# Side-chain swaps in a minibinder against DNA-binding protein HU

The target is HU, a small bacterial protein that binds DNA and helps compact the chromosome. The binding site runs along a helical face of HU and onto the adjoining strand and loops, mixing nonpolar patches with charged side chains.

Target sequence: MTKKDLIAHVADNASITKKEAGIAVDAVLDGIKRSLKKGDKVSLVGFGTFSVKHRKKRTGVNPSTKRKMEYPAKKVPHFKPGKGLKDSVL

Starting minibinder, 88 residues: MSKAILKIANKYAKKVKNKGVATIIITLAKLAAFLDAKFFKDVMEEMVKHAEKKGVKDPKDLKILKEAGDAIHKQLEKEQKEAKKHHQ

Computed backbone of the complex, before any changes:
Amino acid sequence: MTKKDLIAHVADNASITKKEAGIAVDAVLDGIKRSLKKGDKVSLVGFGTFSVKHRKKRTGVNPSTKRKMEYPAKKVPHFKPGKGLKDSVL
Amino acid sequence: MSKAILKIANKYAKKVKNKGVATIIITLAKLAAFLDAKFFKDVMEEMVKHAEKKGVKDPKDLKILKEAGDAIHKQLEKEQKEAKKHHQ
Repeated sequence: MTKKDLIAHVADNASITKKEAGIAVDAVLDGIKRSLKKGDKVSLVGFGTFSVKHRKKRTGVNPSTKRKMEYPAKKVPHFKPGKGLKDSVL
Repeated sequence: MSKAILKIANKYAKKVKNKGVATIIITLAKLAAFLDAKFFKDVMEEMVKHAEKKGVKDPKDLKILKEAGDAIHKQLEKEQKEAKKHHQ
């Protein structure tokens, strides 16, 4: 299923045009991005939770060079599936 | 399922000349049933941006869309705050 297929599905089930469904789908996706950029979580009941995780600063060894390296702290997006989503794939 | 949110959405949808904008306002009201108020605000702001990019050029219709989104958001906040008080 592509984004185009998702938009068509939404348009059909909500009885709106594909243009209007596209605006809604894009707004939801960009709303998630906007929320995460602010450090907020997005909890969708029955589906899952989008959040930002902070990867700690680390020291490791580059296997190619055998040299000690530092991996800087960074933010990564994370999705935790909820029970409803997990159950749907059983 | 808020009758108050749908009533607000219908009020604003009648003010716009562009039928696509009216549909967007109704779509916002439908989304409010499934989103918490904080996330709804972020979605609403992105819908306004996408509507503008997709060719909603009339400043009156854009203003009405923004006002509709804000009014729905405020009503959603009120209802979600009230639901917390009644059932915990």

All structures here are modelled, and every effect on binding is computed from them rather than measured. Each mutant is made from the reference, meaning the best design so far, and compared with it. Swaps always name binder residues.

## 1. Glu46Leu

Glu46, in binder helix 3, forms a salt bridge with target Arg34 but also lies against the like-charged target Asp30. With leucine here, the mutant is predicted to bind worse, and the starting design remains the reference. No reliable bound arrangement emerges, suggesting that the salt bridge outweighs the nearby repulsion.

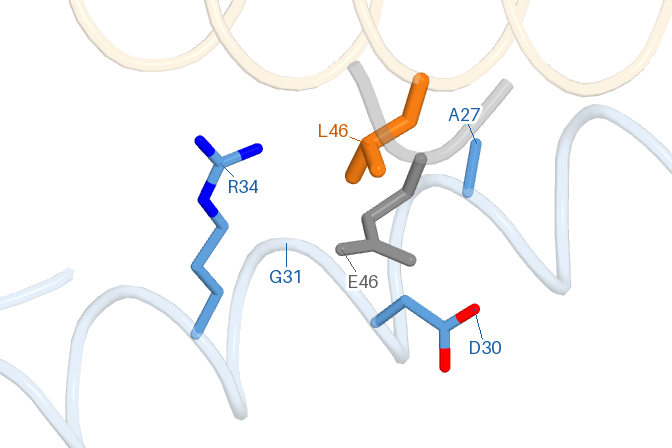
Glu46Leu with target Ala27, Asp30, Gly31 and Arg34; close-ups show the old side chain in gray, the new one in orange and target residues in blue. The close-ups each come from a single predicted structure, whose polar contacts are dashed; only those that persist from model to model count as bonds in the text.

## 2. Val56Tyr

Val56 sits in a binder loop and makes no consistent contact with HU. The tyrosine mutant is predicted to bind far better and becomes the reference.

Tyr56 rests against target Lys19 and Ile23. Binder His50 and Ala51 now also meet that isoleucine, and binder Lys54 gains a backbone hydrogen bond to target Lys19, although binder Glu46 loses its packing against target Arg34. The larger ring probably spans a gap that valine cannot, settling this end of the binder onto HU.

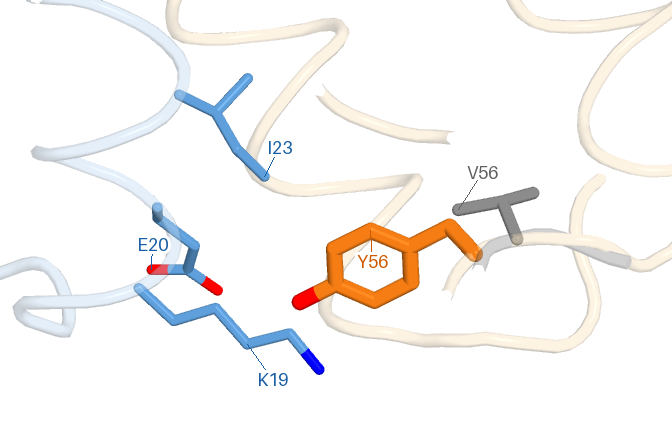
Val56Tyr with target Lys19, Glu20 and Ile23.

## 3. Thr27Val and Val43His

Thr27, in binder helix 2, grazes target Ile16 and Ala24, while Val43 in helix 3 sits against target Ala27 and Val28. Together, the swaps are predicted to be very harmful and are dropped. The binder's placement becomes uncertain. A bulky, polar histidine plausibly fits poorly on this nonpolar patch, though neither swap is tested alone.

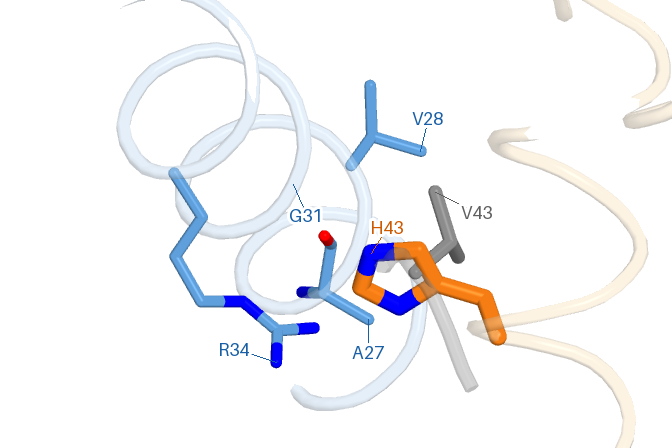
Val43His with target Ala27, Val28, Gly31 and Arg34.

## 4. Thr27Ile and His50Asn

Binder Thr27 lightly contacts target Ile16 and Ala24. His50, in binder helix 3, lies against target Ile23 and Asp26 and hydrogen-bonds to target Asp30. This mutant is predicted to bind about as well as the reference, which is retained.

Both new side chains only brush HU, and the hydrogen bond disappears, while binder Ile24 gains contact with target Ile23. Either the histidine's contacts are dispensable or small gains elsewhere offset their loss.

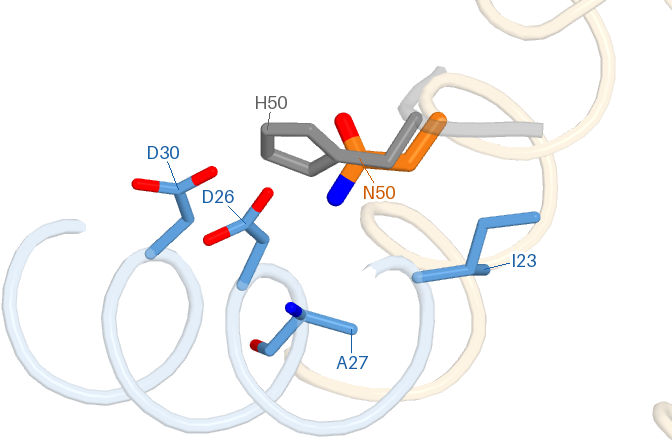
His50Asn with target Ile23, Asp26, Ala27 and Asp30.

## 5. Glu46Lys and His50Lys

Lysines replace binder Glu46, which pairs with target Arg34, and binder His50, which hydrogen-bonds to target Asp30. The result is predicted to bind far worse, so the reference stands. No dependable complex is obtained. Lys46 would turn attraction to target Arg34 into repulsion, a likely cause that this double swap does not isolate.

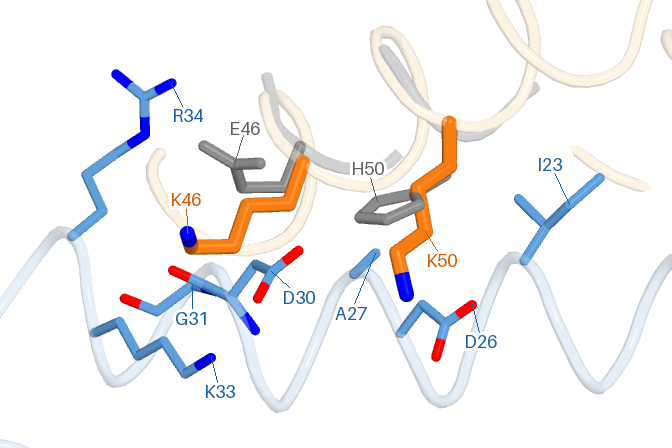
Glu46Lys and His50Lys laid onto the reference pose, near target Ile23, Asp26, Asp30 and Arg34.

## 6. Lys38His and Tyr56His

Lys38, in binder helix 3, forms a salt bridge with target Asp40, and binder Tyr56 covers target Lys19 and Ile23. Placing histidine at both positions is predicted to be strongly harmful, and neither swap is kept. The model cannot place the binder with confidence. Histidine is mostly uncharged and is smaller than tyrosine, so both ends of the interface may weaken at once.

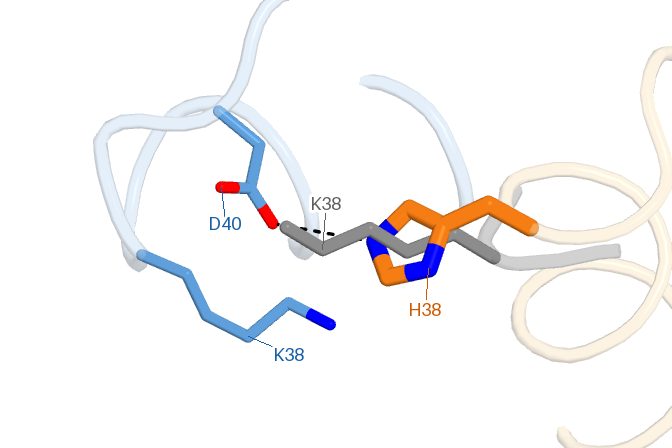
Lys38His on the binder, with target Lys38 and Asp40.

## 7. Glu46Trp and His50Ser

Binder Glu46 contacts target Ala27, Asp30 and Arg34, and binder His50, one turn along, contacts target Ile23, Asp26 and Asp30. The mutant is predicted to bind much worse and is set aside. Its bound geometry is unresolved. Tryptophan cannot replace the salt bridge and may crowd the target helix, while serine is probably too short to preserve the histidine's contacts.

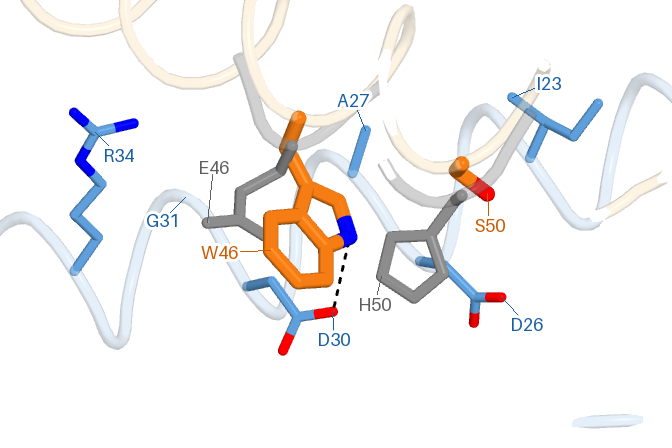
Glu46Trp and His50Ser with target Ile23, Asp26, Ala27, Asp30 and Arg34.

## 8. Gly20Tyr

Gly20, in binder helix 2, makes only glancing contact with target Glu20. This swap is predicted to be very harmful, leaving the reference unchanged. No convincing docked structure results. Glycine has no side chain, and there may be no room for a ring where the two proteins approach each other.

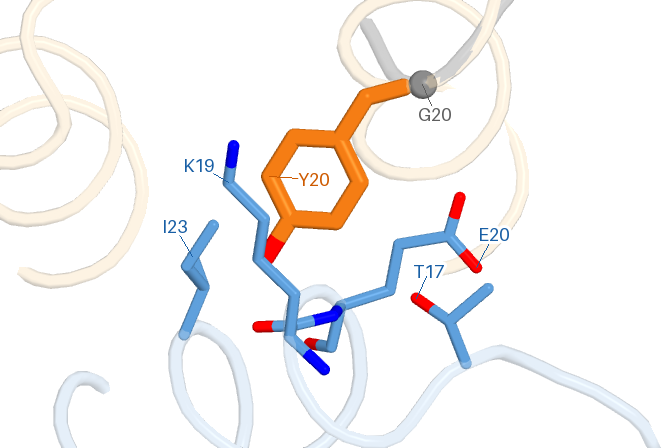
Gly20Tyr laid onto the reference pose, near target Thr17, Lys19, Glu20 and Ile23.

## 9. Thr23Arg and Leu35Met

Thr23, in binder helix 2, rests on target Ile16 and Glu20, while Leu35, in a binder loop, just reaches target Leu44. Predicted to bind better, this mutant becomes the reference, adding both swaps to Tyr56.

Arg23 forms a salt bridge with target Glu20, and Met35 brushes target Val28. The new charge pair is the more evident explanation, but a contribution from methionine cannot be excluded.

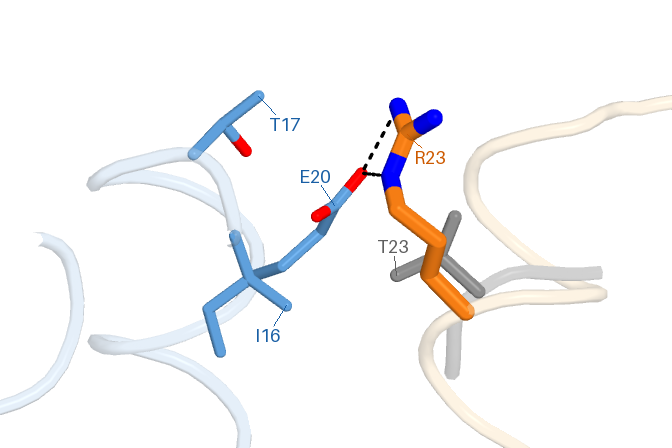
Thr23Arg with target Ile16, Thr17 and Glu20.

## 10. Thr27Ile

Binder Thr27, in loose contact with target Ile16 and Ala24, now changes to isoleucine alone. The swap is predicted to be harmless but offers no clear gain, and it is not carried forward. Ile27 skims the same residues and target Glu20, apparently too lightly for its added nonpolar surface to matter.

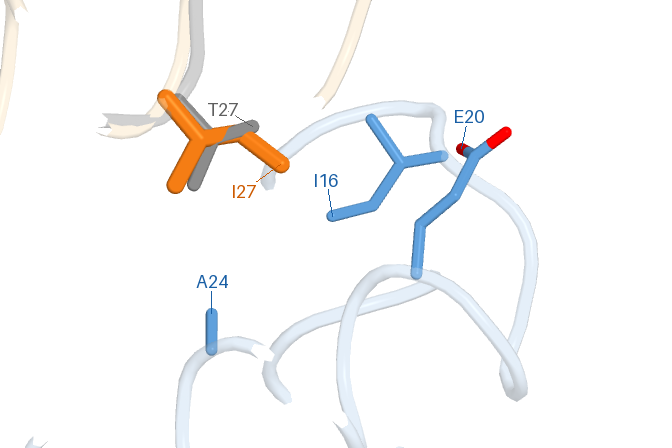
Thr27Ile with target Ile16, Glu20 and Ala24.

## 11. Arg23Thr and Glu46Asp

Binder Arg23, paired with target Glu20, returns to threonine, and binder Glu46, paired with target Arg34, is shortened by one carbon. The combination is predicted to bind far worse and is discarded.

Thr23 touches target Ile16 and Glu20 without a salt bridge. Asp46 keeps its bridge to target Arg34 and adds a hydrogen bond to the backbone of target Gly31, while staying close to target Asp30. Losing the Arg23 charge pair probably contributes, but the contacts do not fully explain so large a decline.

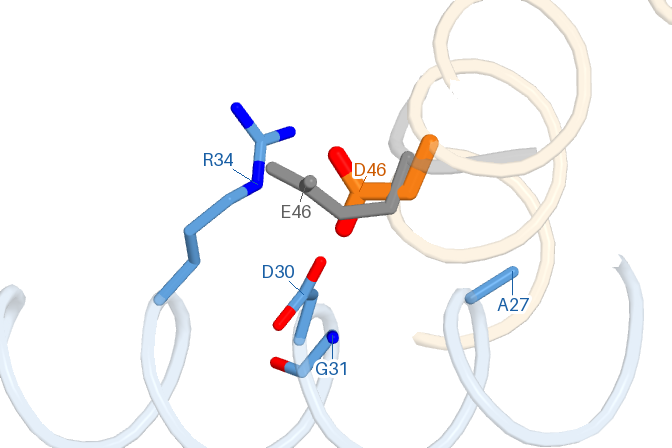
Glu46Asp with target Ala27, Asp30, Gly31 and Arg34.

## 12. His50Tyr and Tyr56Gln

Binder His50 and Tyr56 both lean on target Ile23; the first also meets target Asp26 and Asp30, and the second target Lys19. These swaps are predicted to be severely harmful, and the reference holds. The mutant has no well-defined position on HU. Glutamine gives up the ring at position 56, a plausible cause, although the larger Tyr50 could also interfere.

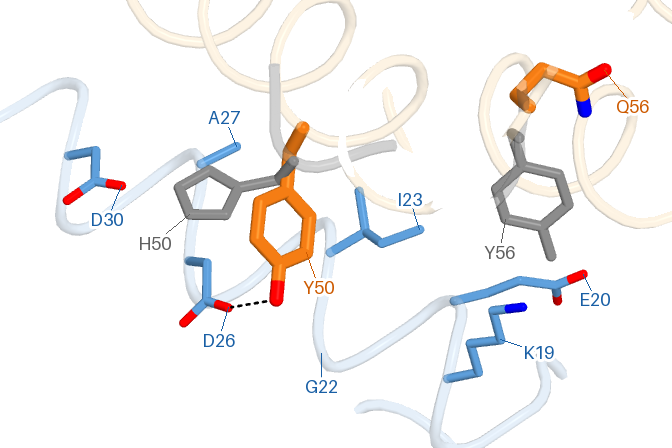
His50Tyr and Tyr56Gln with target Lys19, Ile23, Asp26 and Asp30.

## 13. Glu45Gln and Met47Ile

In binder helix 3, Glu45 forms a salt bridge with target Arg34, and Met47 stretches across target Ile23, Ala24 and Ala27. The mutant is predicted to bind worse and is not retained.

Gln45 offers target Arg34 only a hydrogen bond. Ile47 reaches only target Ala27, which binder His50 now touches too. Weaker charge attraction and the shorter reach of isoleucine may each play a part.

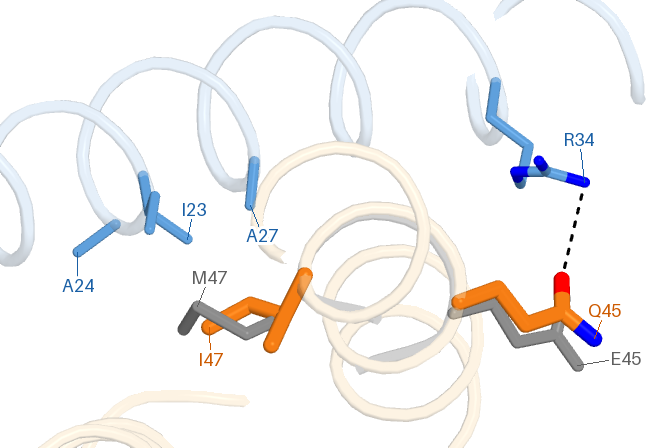
Met47Ile and Glu45Gln with target Ile23, Ala24, Ala27 and Arg34.

## 14. Asp42Ile and Tyr56Phe

Asp42, in binder helix 3, touches target Arg34, hydrogen-bonds to target Ser35 and pairs with target Lys38, but lies near the like-charged target Asp40. Binder Tyr56 contacts target Lys19 and Ile23. The two swaps are predicted to be helpful together, and both enter the reference.

Ile42 settles against target Gly31 and Arg34, and binder Phe34 gains a backbone-to-backbone hydrogen bond with target Val45. Phe56 keeps the tyrosine's partners, suggesting that the hydroxyl is unnecessary. Nonpolar packing and relief of repulsion at position 42 may outweigh the lost polar bonds, though the gain cannot be assigned to either swap.

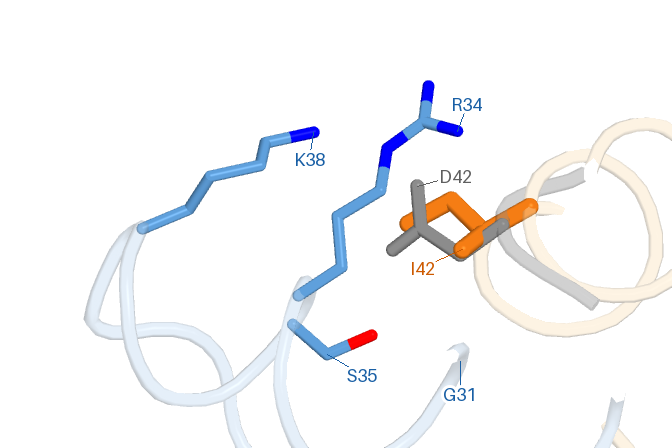
Asp42Ile with target Gly31, Arg34, Ser35 and Lys38.

## 15. Ile26Leu and His50Lys

Ile26, in binder helix 2, has no persistent partner on HU, whereas binder His50 contacts target Ile23, Asp26, Ala27 and Asp30. Binding is predicted to be essentially unchanged, so the reference is kept.

Leu26 likewise stays out of the interface. Lys50 forms a salt bridge with target Asp30, but neither it nor binder Ala51 now rests on target Ile23, so gain and loss may cancel. This tolerance points toward Glu46Lys as the main liability in mutant 5.

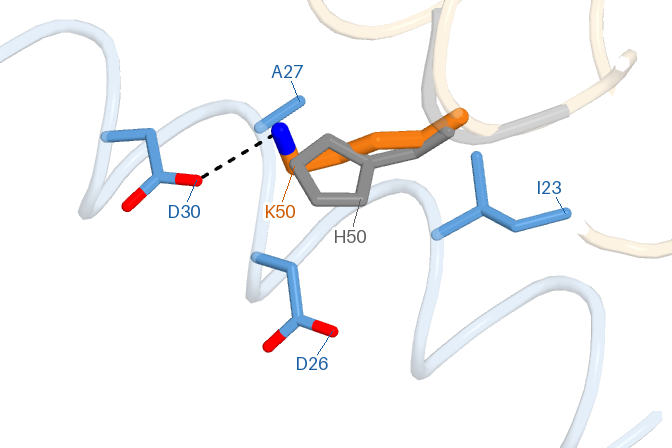
His50Lys with target Ile23, Asp26, Ala27 and Asp30.

## 16. Phe39Glu and Ile42Glu

In binder helix 3, Phe39 nestles among target Gly31, Ile32, Val42 and Leu44, and binder Ile42 lies on target Gly31 and Arg34. With two glutamates, the mutant is predicted to bind far worse and is dropped. No trustworthy binding mode is found. Burying charge against this largely nonpolar surface is probably costly, though each swap's share is unknown.

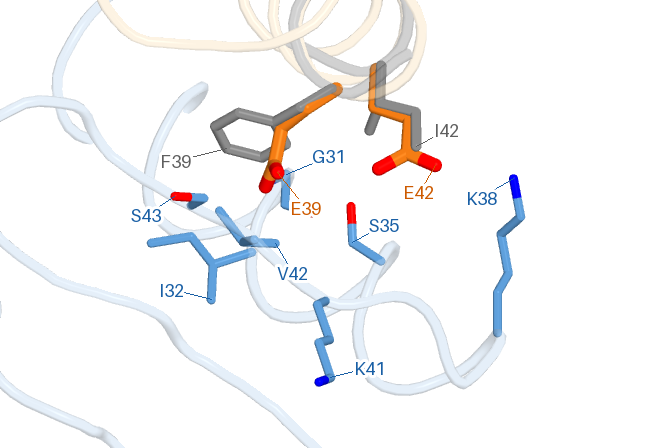
Phe39Glu and Ile42Glu laid onto the reference pose, near target Gly31, Ile32, Ser35, Lys38 and Val42.

## 17. Ile24Tyr

Ile24, in binder helix 2, sits against target Glu20. Tyrosine here is predicted to be highly harmful, and the reference stays. The modelled complex is too uncertain to assign contacts. As at binder position 20, a large ring may prevent helix 2 from approaching HU.

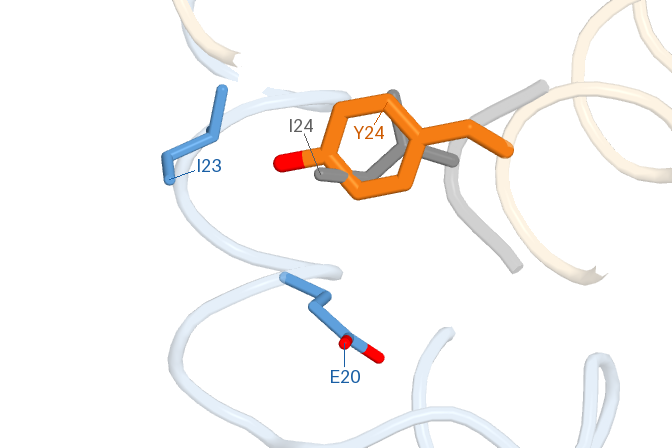
Ile24Tyr with target Glu20 and Ile23.

## The final design and what HU favors

The best design overall is mutant 14, which differs from the start by Thr23Arg, Leu35Met, Asp42Ile and Val56Phe. It is predicted to bind far better than the starting design, and its interface is modelled with confidence.

Final sequence: MSKAILKIANKYAKKVKNKGVARIIITLAKLAAFMDAKFFKIVMEEMVKHAEKKGFKDPKDLKILKEAGDAIHKQLEKEQKEAKKHHQ

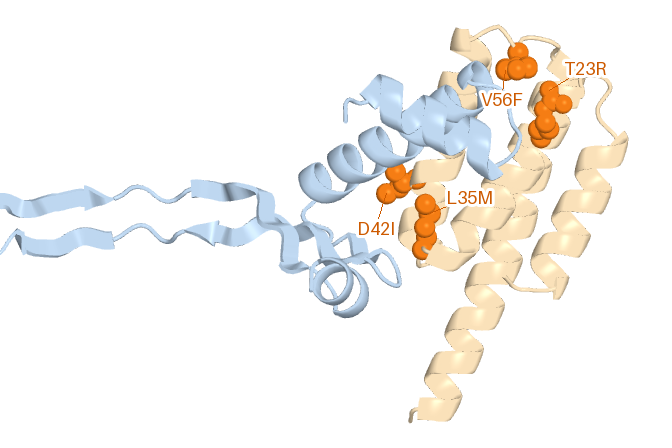
The final complex, with HU in pale blue, the binder in pale orange and the side chains that differ from the start as orange spheres.

The predictions favor a nonpolar stripe along binder helix 3. Phe39 covers the patch around target Ile32, Val42 and Leu44, while binder Ile42, Val43 and Met47 lie over target Gly31, Val28, Ala27 and Ala24. Tyrosine or phenylalanine at binder position 56 extends this surface to target Lys19 and Ile23, with Val56Tyr giving the only predicted gain traced to a single swap.

Around the stripe, the models favor complementary charges: binder Arg23 opposite target Glu20, binder Lys38 opposite target Asp40, and binder Glu45 and Glu46 opposite target Arg34. Except for Glu46, that evidence comes from paired swaps. Binder position 50 appears to accept histidine, asparagine or lysine, and position 27 threonine or isoleucine.

The predictions disfavor large rings at binder positions 20 and 24 and replacement of Glu46. Paired swaps further suggest avoiding histidine at 43, glutamates at 39 and 42, and histidine or glutamine at 56.